Editing an antibody Fv against UPF0235 protein MAMMFC1_03718, round by round

The target is UPF0235 protein MAMMFC1_03718, from Bacillota, and its sequence is: MNIQNLNIKEFADGIAFKVKVQPRASKNCVAGIVEDSLKISLTSPPVDGEANIACIAYIAELFNVSKSQVRITTGEKSRTKIIKIETIDKNQFTAILSRYLA

The binder is an antibody Fv with a heavy chain (HC) and a light chain (LC), each numbered sequentially from its first residue, and its starting sequence is: VH: QVQLVQSGAEVKKPGSSVKVSCKASGGTSISNFVSWVRQAPGQGLEWMGRINTVSDSTNYAQKFQGRVTITADKSTSTAYMELSSLRSEDTAVYYCARRLDHSDSGDNYGGFTVWGQGTAVTVSS VL: DIQMTQSPSSLSASVGDRVTITCRASQSIDNYLSWYQQKPGKAPKLLIYAASSLQSGVPSRFSGSGSGTDFTLTITSLQPEDFATYYCQQSDSVSITFGQGTKVEIK

Computed backbone of the complex, before any changes:
């Protein structure tokens, strides 16, 4: 499965993984897995603050967590980011993500 | 705010089991993870395991594998820890511990912000 | 499991003293380190999270430092209410571990 390519780190309080953001898309969606990163498309322009807010909001929506539970820990000014989601485990993460990747 | 209320003290014989409850009340901003931590008299804190109350996935400290079972009842907001084949060295105070949902003003990185009052379990013949 | 080693196991100090407690992880835990205070008969209380961030309601005389494997809790002017046992805790892995504790006693 493509999910096994993701570089997932499981912490006591959640999980972290890589995201590659494609801005200025026609819709927000999961675009697949590229190397070790989850590729997502966002409708937002590539302006730093707007792209980050949109990224956090979309990840929170995907995993049904609050925006305060999603953080960009690395790559705030990059299209490649490390995202941490609190209060979910690896099994929950992979189960939810698999619904978007077929 | 959020409180964790545990079941009362217990006295048990060696070889029996104990099941301690931990009910969350007040507020809605609390992590899905419930951890159990024990402390024998005069000793340090010892993490036993945790449950994700949404997925029911569990992780146990190796020392307690095979003897501890952690469960949750979502309908009552209650988690349970059961320790079997009790010995005198299992005499301890048992705590449940959780993290509040993180606010934008700070990261707690898995620190336990909410603790139950503790349940004293005494194992004696 | 990640082993957490605290030093010292106990110390005696006077009110007003500067107290330093160290915690060493057996492998890097970045800044996934918390400090707790515990008084007899009470549950532990979170003091410091993320190695150096002060928990709300905790006096500013408490501070934490370090990253990776070596961490320090400092109390800059010890008060009567600070006589307690202190624990470090890593949360870098799913399997949480605590240090063995440091008891701070009145001299």
């Amino acid at each position: 499965m493509n999910i096994q390519n993701l570089n997932i780190k499981e912490f006591a309080d959640g999980i972290a993984f890589k995201v590659k953001v494609q801005p200025r898309a026609s819709k927000n969606c999961v675009a697949g897995i590229v190397e070790d990163s989850l590729k997502i498309s966002l409708t937002s322009p590539p302006v730093d603050g707007e792209a980050n807010i949109a990224c956090i909001a979309y990840i929170a929506e995907l995993f049904n967590v609050s925006k305060s539970q999603v953080r960009i820990t690395t790559g705030e000014k990059s299209r490649t980011k490390i995202i941490k989601i609190e209060t979910i485990d690896k099994n929950q993460f992979t189960a939810i993500l698999s619904r978007y990747l077929a | 705010q959020v409180q964790l209320v545990q079941s009362g003290a217990e006295v048990k014989k060696p070889g029996s089991s104990v099941k301690v409850s931990c009910k969350a009340s007040g507020g809605t901003s609390i992590s899905n993870f419930v951890s159990w931590v024990r402390q024998a008299p005069g000793q340090g804190l010892e993490w036993m395991g945790r449950i994700n109350t949404v997925s029911d996935s569990t992780n146990y400290a190796q020392k307690f594998q095979g003897r501890v079972t952690i469960t949750a009842d979502k309908s009552t907001s209650t988690a349970y820890m059961e320790l079997s084949s009790l010995r005198s060295e299992d005499t301890a105070v048992y705590y449940c511990a959780r993290r509040l949902d993180h606010s934008d003003s700070g990261d707690n990185y898995g620190g336990f912000t909410v603790w139950g009052q503790g349940t004293a379990v005494t194992v004696s013949s | 499991d990640i082993q957490m080693t605290q030093s010292p196991s106990s110390l005696s100090a006077s009110v007003g003293d500067r107290v330093t407690i160290t915690c060493r992880a057996s492998q890097s835990i970045d800044n996934y380190l918390s400090w707790y205070q515990q008084k007899p008969g009470k549950a532990p209380k979170l003091l410091i999270y993320a190695a150096s961030s002060l928990q709300s309601g905790v006096p500013s005389r408490f501070s934490g430092s370090g990253s990776g494997t070596d961490f320090t809790l400092t109390i800059t002017s010890l008060q009567p209410e600070d006589f307690a046992t202190y624990y470090c805790q890593q949360s870098d892995s799913v399997s949480i571990t605590f240090g063995q504790g440091t008891k701070v006693e009145i001299k």

Every structure and every binding effect described here was computed, and none was measured in a laboratory.

In the first round, the edit was HC Y109F, made on the starting design, which was the first incumbent (the best design so far). Predicted affinity stayed about the same, so the incumbent was kept. HC Tyr109 sits in CDR-H3, where it only grazed the target's Asp13 and Lys84, and Phe109 grazed the same two residues. Phe is Tyr without its hydroxyl, so that hydroxyl was probably doing little here. In the variant's model, the neighbouring HC Asp107 also came close to the target's Glu86, placing two negative charges near each other.

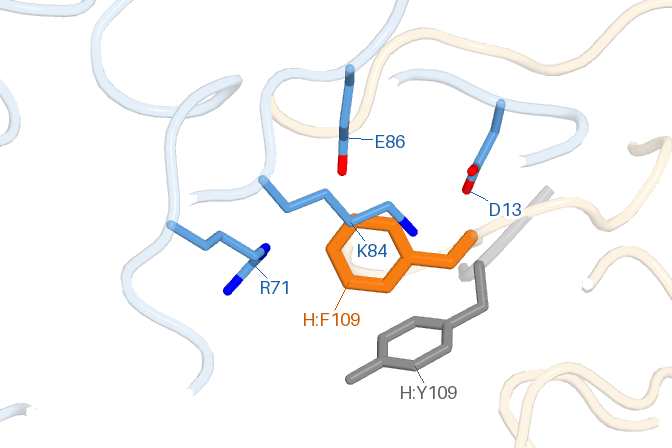
HC Y109F with the target's Asp13, Arg71, Lys84 and Glu86; the old side chain is gray, the new one orange and the target's residues blue. These views use one predicted model apiece and draw its polar contacts as dashes; the text follows the consensus of the predictions, so the two can differ.

The second round tried HC D107T, also in CDR-H3. This edit was predicted to bind better, and it became the new incumbent. Asp107 had formed a salt bridge with the target's Arg71. Thr107 replaced it with a hydrogen bond to Arg71 and some packing against the same residue, while a backbone hydrogen bond from HC Asn32 to the target's Thr87 disappeared. Giving up a salt bridge sounds costly, but the target's Glu86 is also nearby, so a neutral side chain may have been easier to accommodate than a negative one.

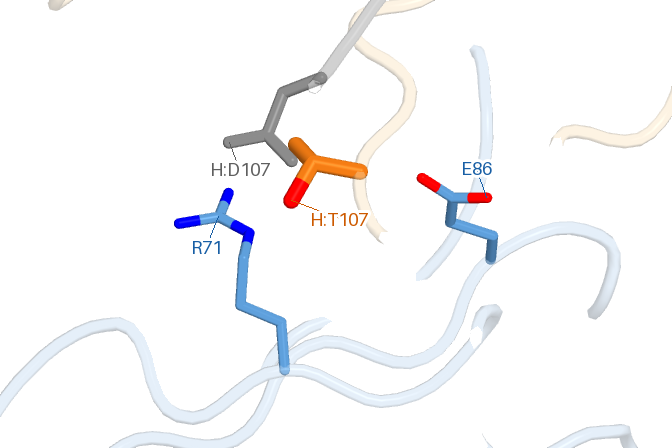
HC D107T with the target's Arg71 and Glu86.

Next came HC N52K, in CDR-H2, and computed binding went down sharply. The incumbent stayed. Asn52 had made hydrogen bonds to the target's Asp89 and Gln92. With Lys there, the modelling no longer settled on a trustworthy arrangement of the two proteins, so there are no new contacts to read. A positive charge near Asp89 might have seemed attractive, but Lys is much longer than Asn, and the extra length may not have suited this spot.

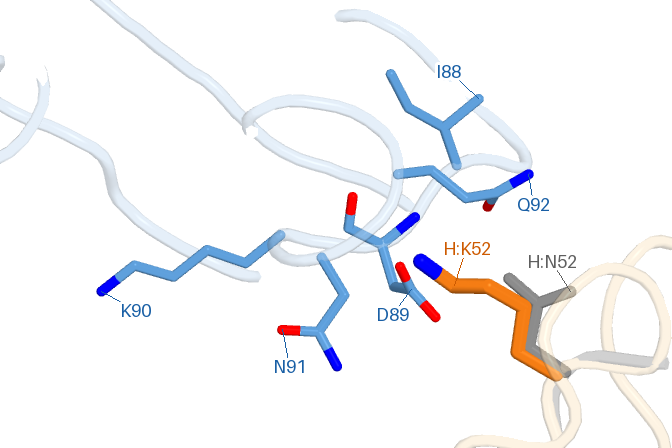
HC N52K, laid onto the earlier design's pose, with the target's Ile88, Asp89, Lys90, Asn91 and Gln92.

Round four's edit was HC R50F, again in CDR-H2. The modelled interaction got far weaker, and the incumbent was unchanged. Arg50 had done two jobs: it formed a salt bridge with the target's Glu10, and its side chain made a hydrogen bond to the backbone of the target's Ala12. No reliable pose emerged for the Phe variant. Phe has neither a charge nor a polar group on its side chain, so it could have replaced neither interaction, which probably accounts for much of the loss.

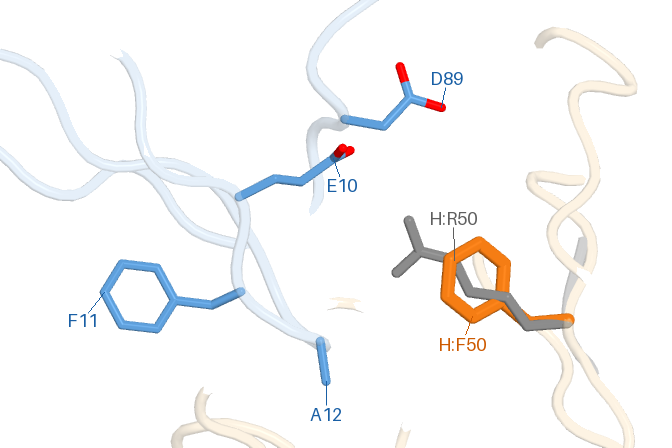
HC R50F, laid onto the earlier design's pose, with the target's Glu10, Phe11, Ala12 and Asp89.

The fifth round moved to the light chain with LC S91N, in CDR-L3. Predicted binding was much weaker, and the edit was dropped. Ser91 had met the target through a hydrogen bond between its own backbone and that of the target's Ala12. The Asn variant gave no dependable pose. Since the known contact did not involve the side chain, the contacts alone do not explain the drop; Asn is larger than Ser, and crowding is one possibility.

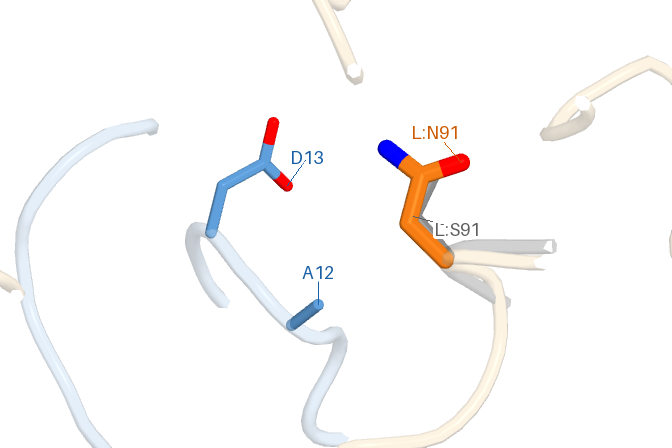
LC S91N with the target's Ala12 and Asp13.

In round six, HC G106Y put a large aromatic residue into CDR-H3. It was predicted to bind worse, so the incumbent stood. Gly106 had made only marginal contact with the target's Ser68, Arg71 and Glu86. Tyr106 packed against Ser68, which was a real gain in contact, but HC Asp101 now lay close to Glu86. That pairing of like charges may have cost more than the new packing returned.

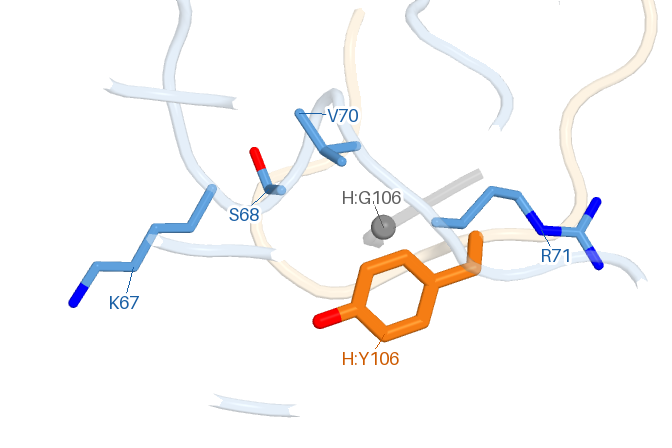
HC G106Y with the target's Lys67, Ser68, Val70 and Arg71.

Another Tyr was tried in CDR-H3 in round seven, as HC N108Y. Computed binding went down, and the incumbent was retained. Asn108 had no steady contact with the target, whereas Tyr108 packed against Glu86. Elsewhere, HC Asn32 gained hydrogen bonds to the target's Thr87, and HC Arg99 gained a salt bridge with the target's Asp13. On paper these are all gains, so the contacts do not explain the poorer result. A longer contact list does not guarantee a better prediction.

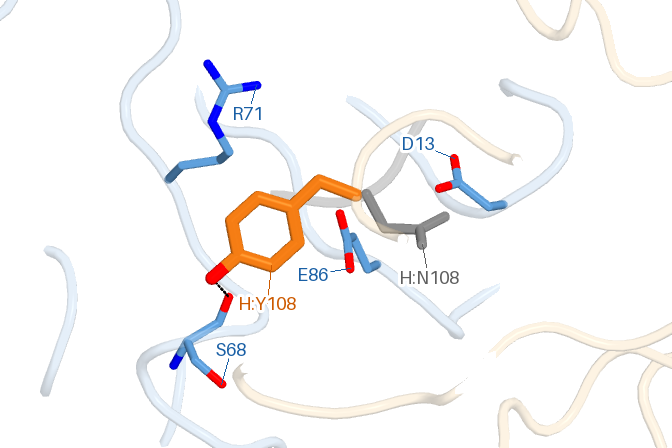
HC N108Y with the target's Asp13, Ser68, Arg71 and Glu86.

Round eight's edit, LC D92L in CDR-L3, left predicted affinity roughly level, and the incumbent was not replaced. Asp92 had held the target's Lys9 with a salt bridge and a backbone hydrogen bond. Leu92 gave up both and packed against the target's Phe11 instead. HC Asn32 gained hydrogen bonds to Thr87, while HC Gly110 lost its backbone hydrogen bond to Asp13. The greasy contact with Phe11 may have roughly paid for the lost attraction to Lys9.

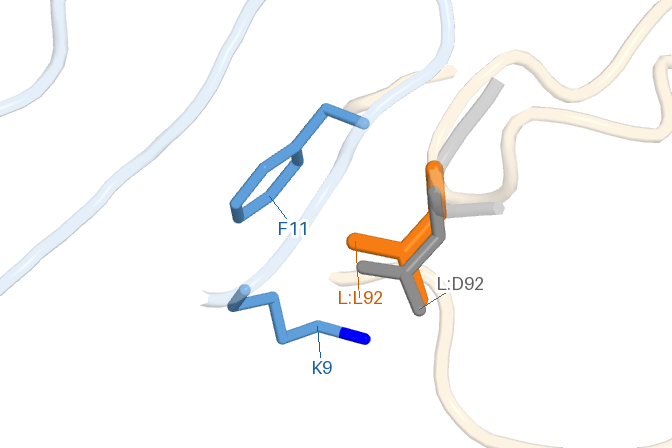
LC D92L with the target's Lys9 and Phe11.

Round nine returned to HC position 109 with Y109H. The modelled interaction got stronger, and this design became the incumbent, now carrying Thr107 and His109. In the previous incumbent, Tyr109 had made a backbone hydrogen bond to the target's Asp13. His109 lost that bond and only brushed against Asp13 and Lys84. Nothing in these contacts accounts for the improvement. His is smaller and more polar than Tyr, but whether that is what mattered cannot be told from the model.

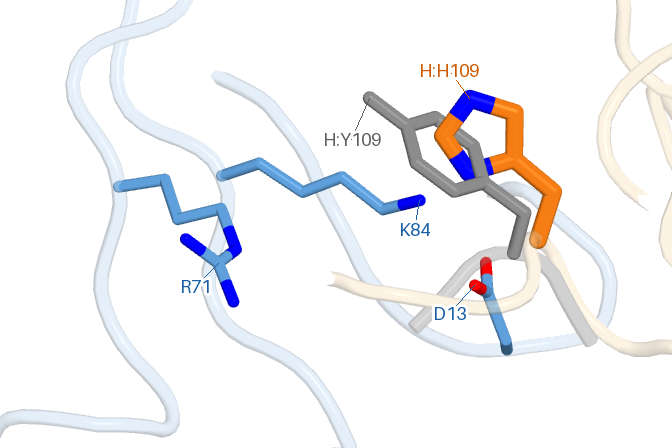
HC Y109H with the target's Asp13, Arg71 and Lys84.

The tenth round tested LC V94D, in CDR-L3, and predicted affinity decreased sharply. The incumbent was kept. Val94 had packed against the target's Glu10. Once Asp took its place, no convincing pose was found. An Asp here would set a negative charge beside a negatively charged Glu, and that repulsion is a likely reason for the collapse.

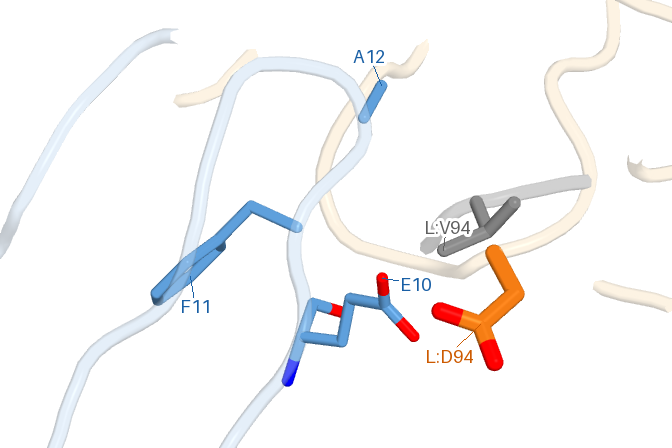
LC V94D, laid onto the earlier design's pose, with the target's Glu10, Phe11 and Ala12.

LC D92W followed in round eleven. It was predicted to bind better and became the incumbent, joining HC Thr107 and HC His109. Trp92 kept the backbone hydrogen bond to Lys9 but exchanged Asp92's salt bridge for packing across both Lys9 and Phe11. In addition, HC Asn52 now packed against Asp89, and HC His109 formed a hydrogen bond to Lys84. A broad aromatic side chain can cover Phe11 and the Lys9 side chain together, which probably helped.

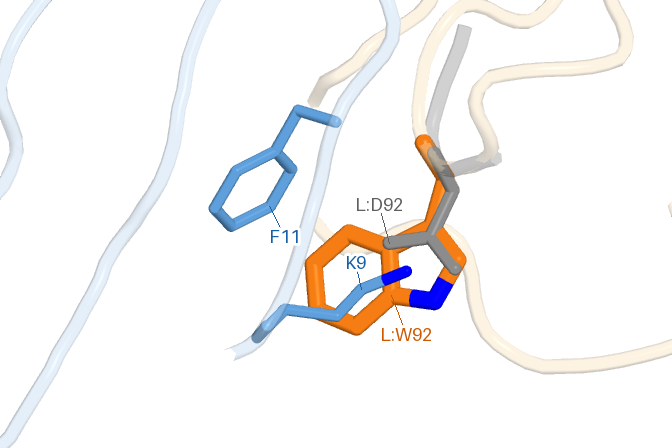
LC D92W with the target's Lys9 and Phe11.

In round twelve, HC G110I replaced the smallest residue in CDR-H3 with a bulky, branched one. Predicted binding was weaker, and the incumbent stayed in place. Gly110 had made a backbone hydrogen bond to Asp13, and Ile110 had no steady contact with the target at all. There was some compensation: HC Arg99 formed a salt bridge with Asp13, and HC Asp101 no longer sat close to Glu86. The added bulk may have pushed this stretch of the loop away from Asp13.

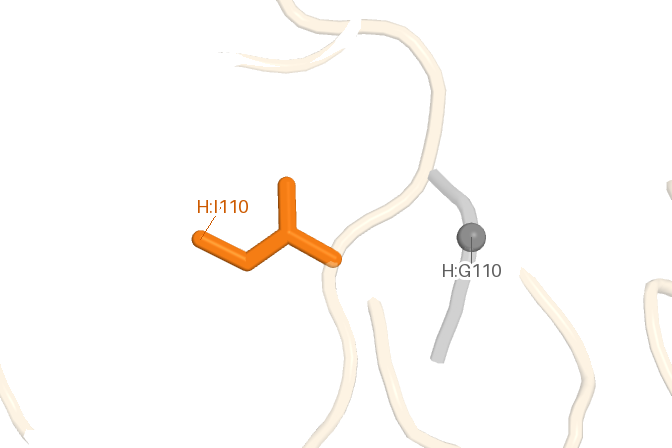
HC G110I, with the old binder laid onto the new pose; no target residue is close enough to be drawn.

Round thirteen went back to CDR-H2 with HC N52R, and the computed binding fell by a large margin. The edit was not carried forward. This time there was a pose to inspect. Arg52 made hydrogen bonds to Gln92 and to the backbone of Thr87, and it still packed against Asp89, but the hydrogen bond that Asn52 had made to Asp89 was gone. Three neighbours also lost hydrogen bonds: HC Asn32 to the backbone of Thr87, HC Ser55 to Asp89 and HC Ser57 to the target's Asn91. The long Arg side chain seems to have made its own contacts at its neighbours' expense.

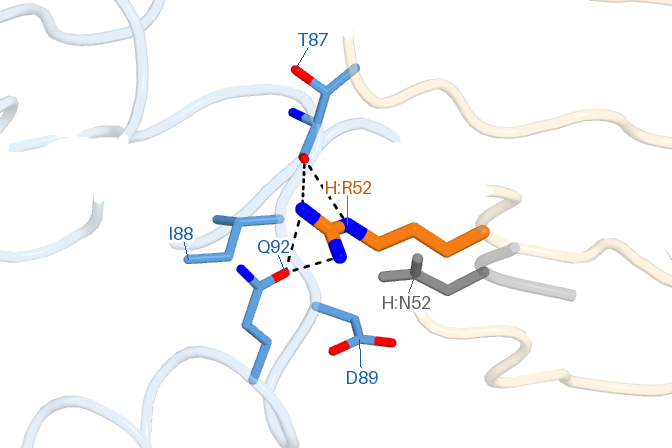
HC N52R with the target's Thr87, Ile88, Asp89 and Gln92.

The edit in round fourteen was LC W92E, and it was predicted to bind worse than the incumbent, which remained. Glu92 formed a salt bridge with Lys9 and kept some packing against Phe11, but the backbone hydrogen bond to Lys9 was lost. HC His109 lost its hydrogen bond to Lys84, while HC Asn32 gained a backbone hydrogen bond to Thr87. Opposite charges alone did not make up for the Trp, perhaps because Glu offers much less surface for packing.

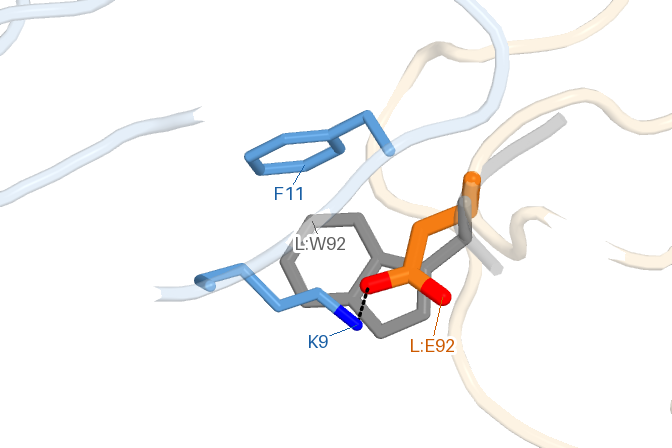
LC W92E with the target's Lys9 and Phe11.

With LC W92Y in round fifteen, predicted binding was about equal to the incumbent's, and no change was carried forward. Tyr92 reproduced the contacts of Trp92: the backbone hydrogen bond to Lys9 and packing against Lys9 and Phe11. HC Asn52 no longer packed against Asp89, and HC Asp101 moved away from Glu86. Both side chains are large and aromatic, which may be why either one served.

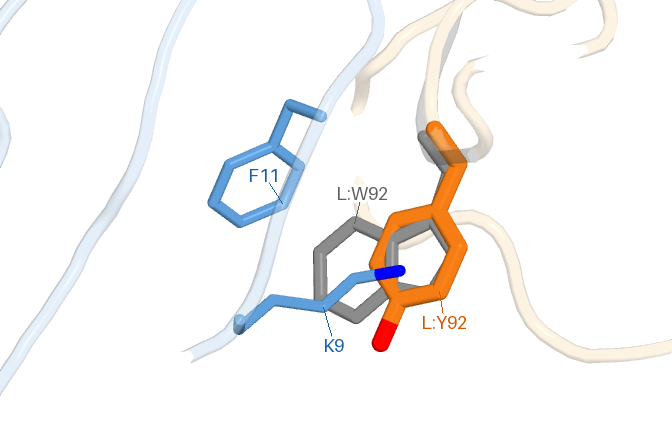
LC W92Y with the target's Lys9 and Phe11.

Round sixteen tried LC S93G, in CDR-L3, and the modelled interaction became far weaker. The incumbent held. Gly93 kept the backbone-to-backbone hydrogen bond with Ala12 that Ser93 had made, so the damage appeared elsewhere. HC Arg50 lost its salt bridge with Glu10, and HC Asn52 lost its packing against Asp89. HC Arg99 gained a salt bridge with Asp13 and a hydrogen bond to the backbone of Glu86, and HC Asp101 no longer crowded Glu86. Gly makes a chain more flexible, which may have let the loop, and the contacts around it, shift.

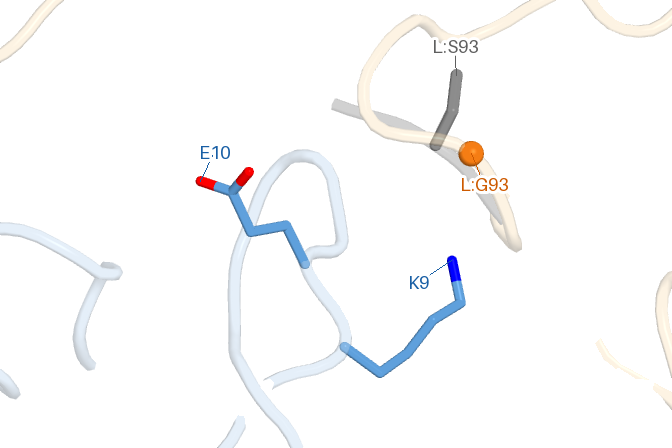
LC S93G with the target's Lys9 and Glu10.

The seventeenth round's edit was HC N52M, and predicted affinity dropped steeply, so the incumbent stood. Met52 packed widely, against Asp13, Thr87, Ile88 and Asp89, but lost both of Asn52's hydrogen bonds, to Asp89 and Gln92. HC Asn32 swapped its hydrogen bond to the Thr87 backbone for packing on Thr87. HC Phe33 gained contact with Ala12 but lost Thr87 and Ile88, and HC Arg99 gained a salt bridge with Asp13. Met cannot form the hydrogen bonds that Asn made, and extra packing apparently did not compensate.

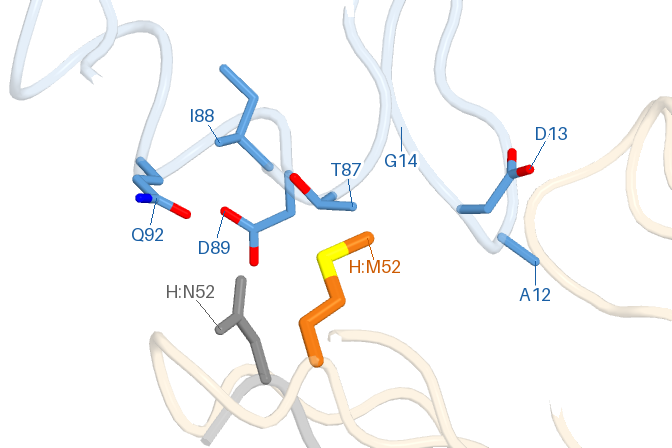
HC N52M with the target's Ala12, Asp13, Gly14, Thr87, Ile88, Asp89 and Gln92.

That was the last round. The best design carried three edits, HC D107T, HC Y109H and LC D92W, and was predicted to bind far better than the starting design. Its sequence is: VH: QVQLVQSGAEVKKPGSSVKVSCKASGGTSISNFVSWVRQAPGQGLEWMGRINTVSDSTNYAQKFQGRVTITADKSTSTAYMELSSLRSEDTAVYYCARRLDHSDSGTNHGGFTVWGQGTAVTVSS VL: DIQMTQSPSSLSASVGDRVTITCRASQSIDNYLSWYQQKPGKAPKLLIYAASSLQSGVPSRFSGSGSGTDFTLTITSLQPEDFATYYCQQSWSVSITFGQGTKVEIK

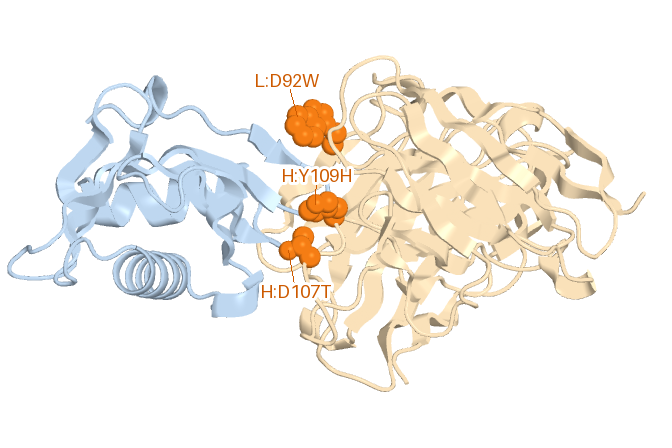
The whole final complex, with the target in pale blue, the binder in pale orange and the side chains that differ from the start shown as orange spheres.

Taken together, the predictions favor a binder that meets this target with a specific side chain at each of a few positions. At HC 50, they favor Arg, which can pair with Glu10 and reach the backbone of Ala12; Phe, the only replacement tried, did badly. At HC 52, they favor a short, polar Asn that can hydrogen-bond to Asp89 and Gln92. Lys, Arg and Met all fared far worse, so long side chains are best avoided there, whether charged or not.

In CDR-L3, the predictions favor a large aromatic residue at LC 92, lying over Lys9 and Phe11, with Trp and Tyr about equal. Asp and Leu were roughly matched with each other, and Asp fell short of Trp, as did Glu. The neighbouring positions tolerated little: Ser at LC 91 and LC 93 and Val at LC 94 each beat the one alternative tried, and a negative charge facing Glu10 looks especially unwise.

In CDR-H3, a neutral Thr was favored over Asp at HC 107, close to Arg71 and Glu86. His was favored at HC 109 for reasons the contacts leave open. Gly at HC 106 and HC 110 and Asn at HC 108 were each preferred to the single bulky residue tested, so adding bulk to this loop deserves caution. HC Asn32, Phe33, Ser55 and Ser57 also touch the target in the final model, but they were never varied, so their importance remains untested.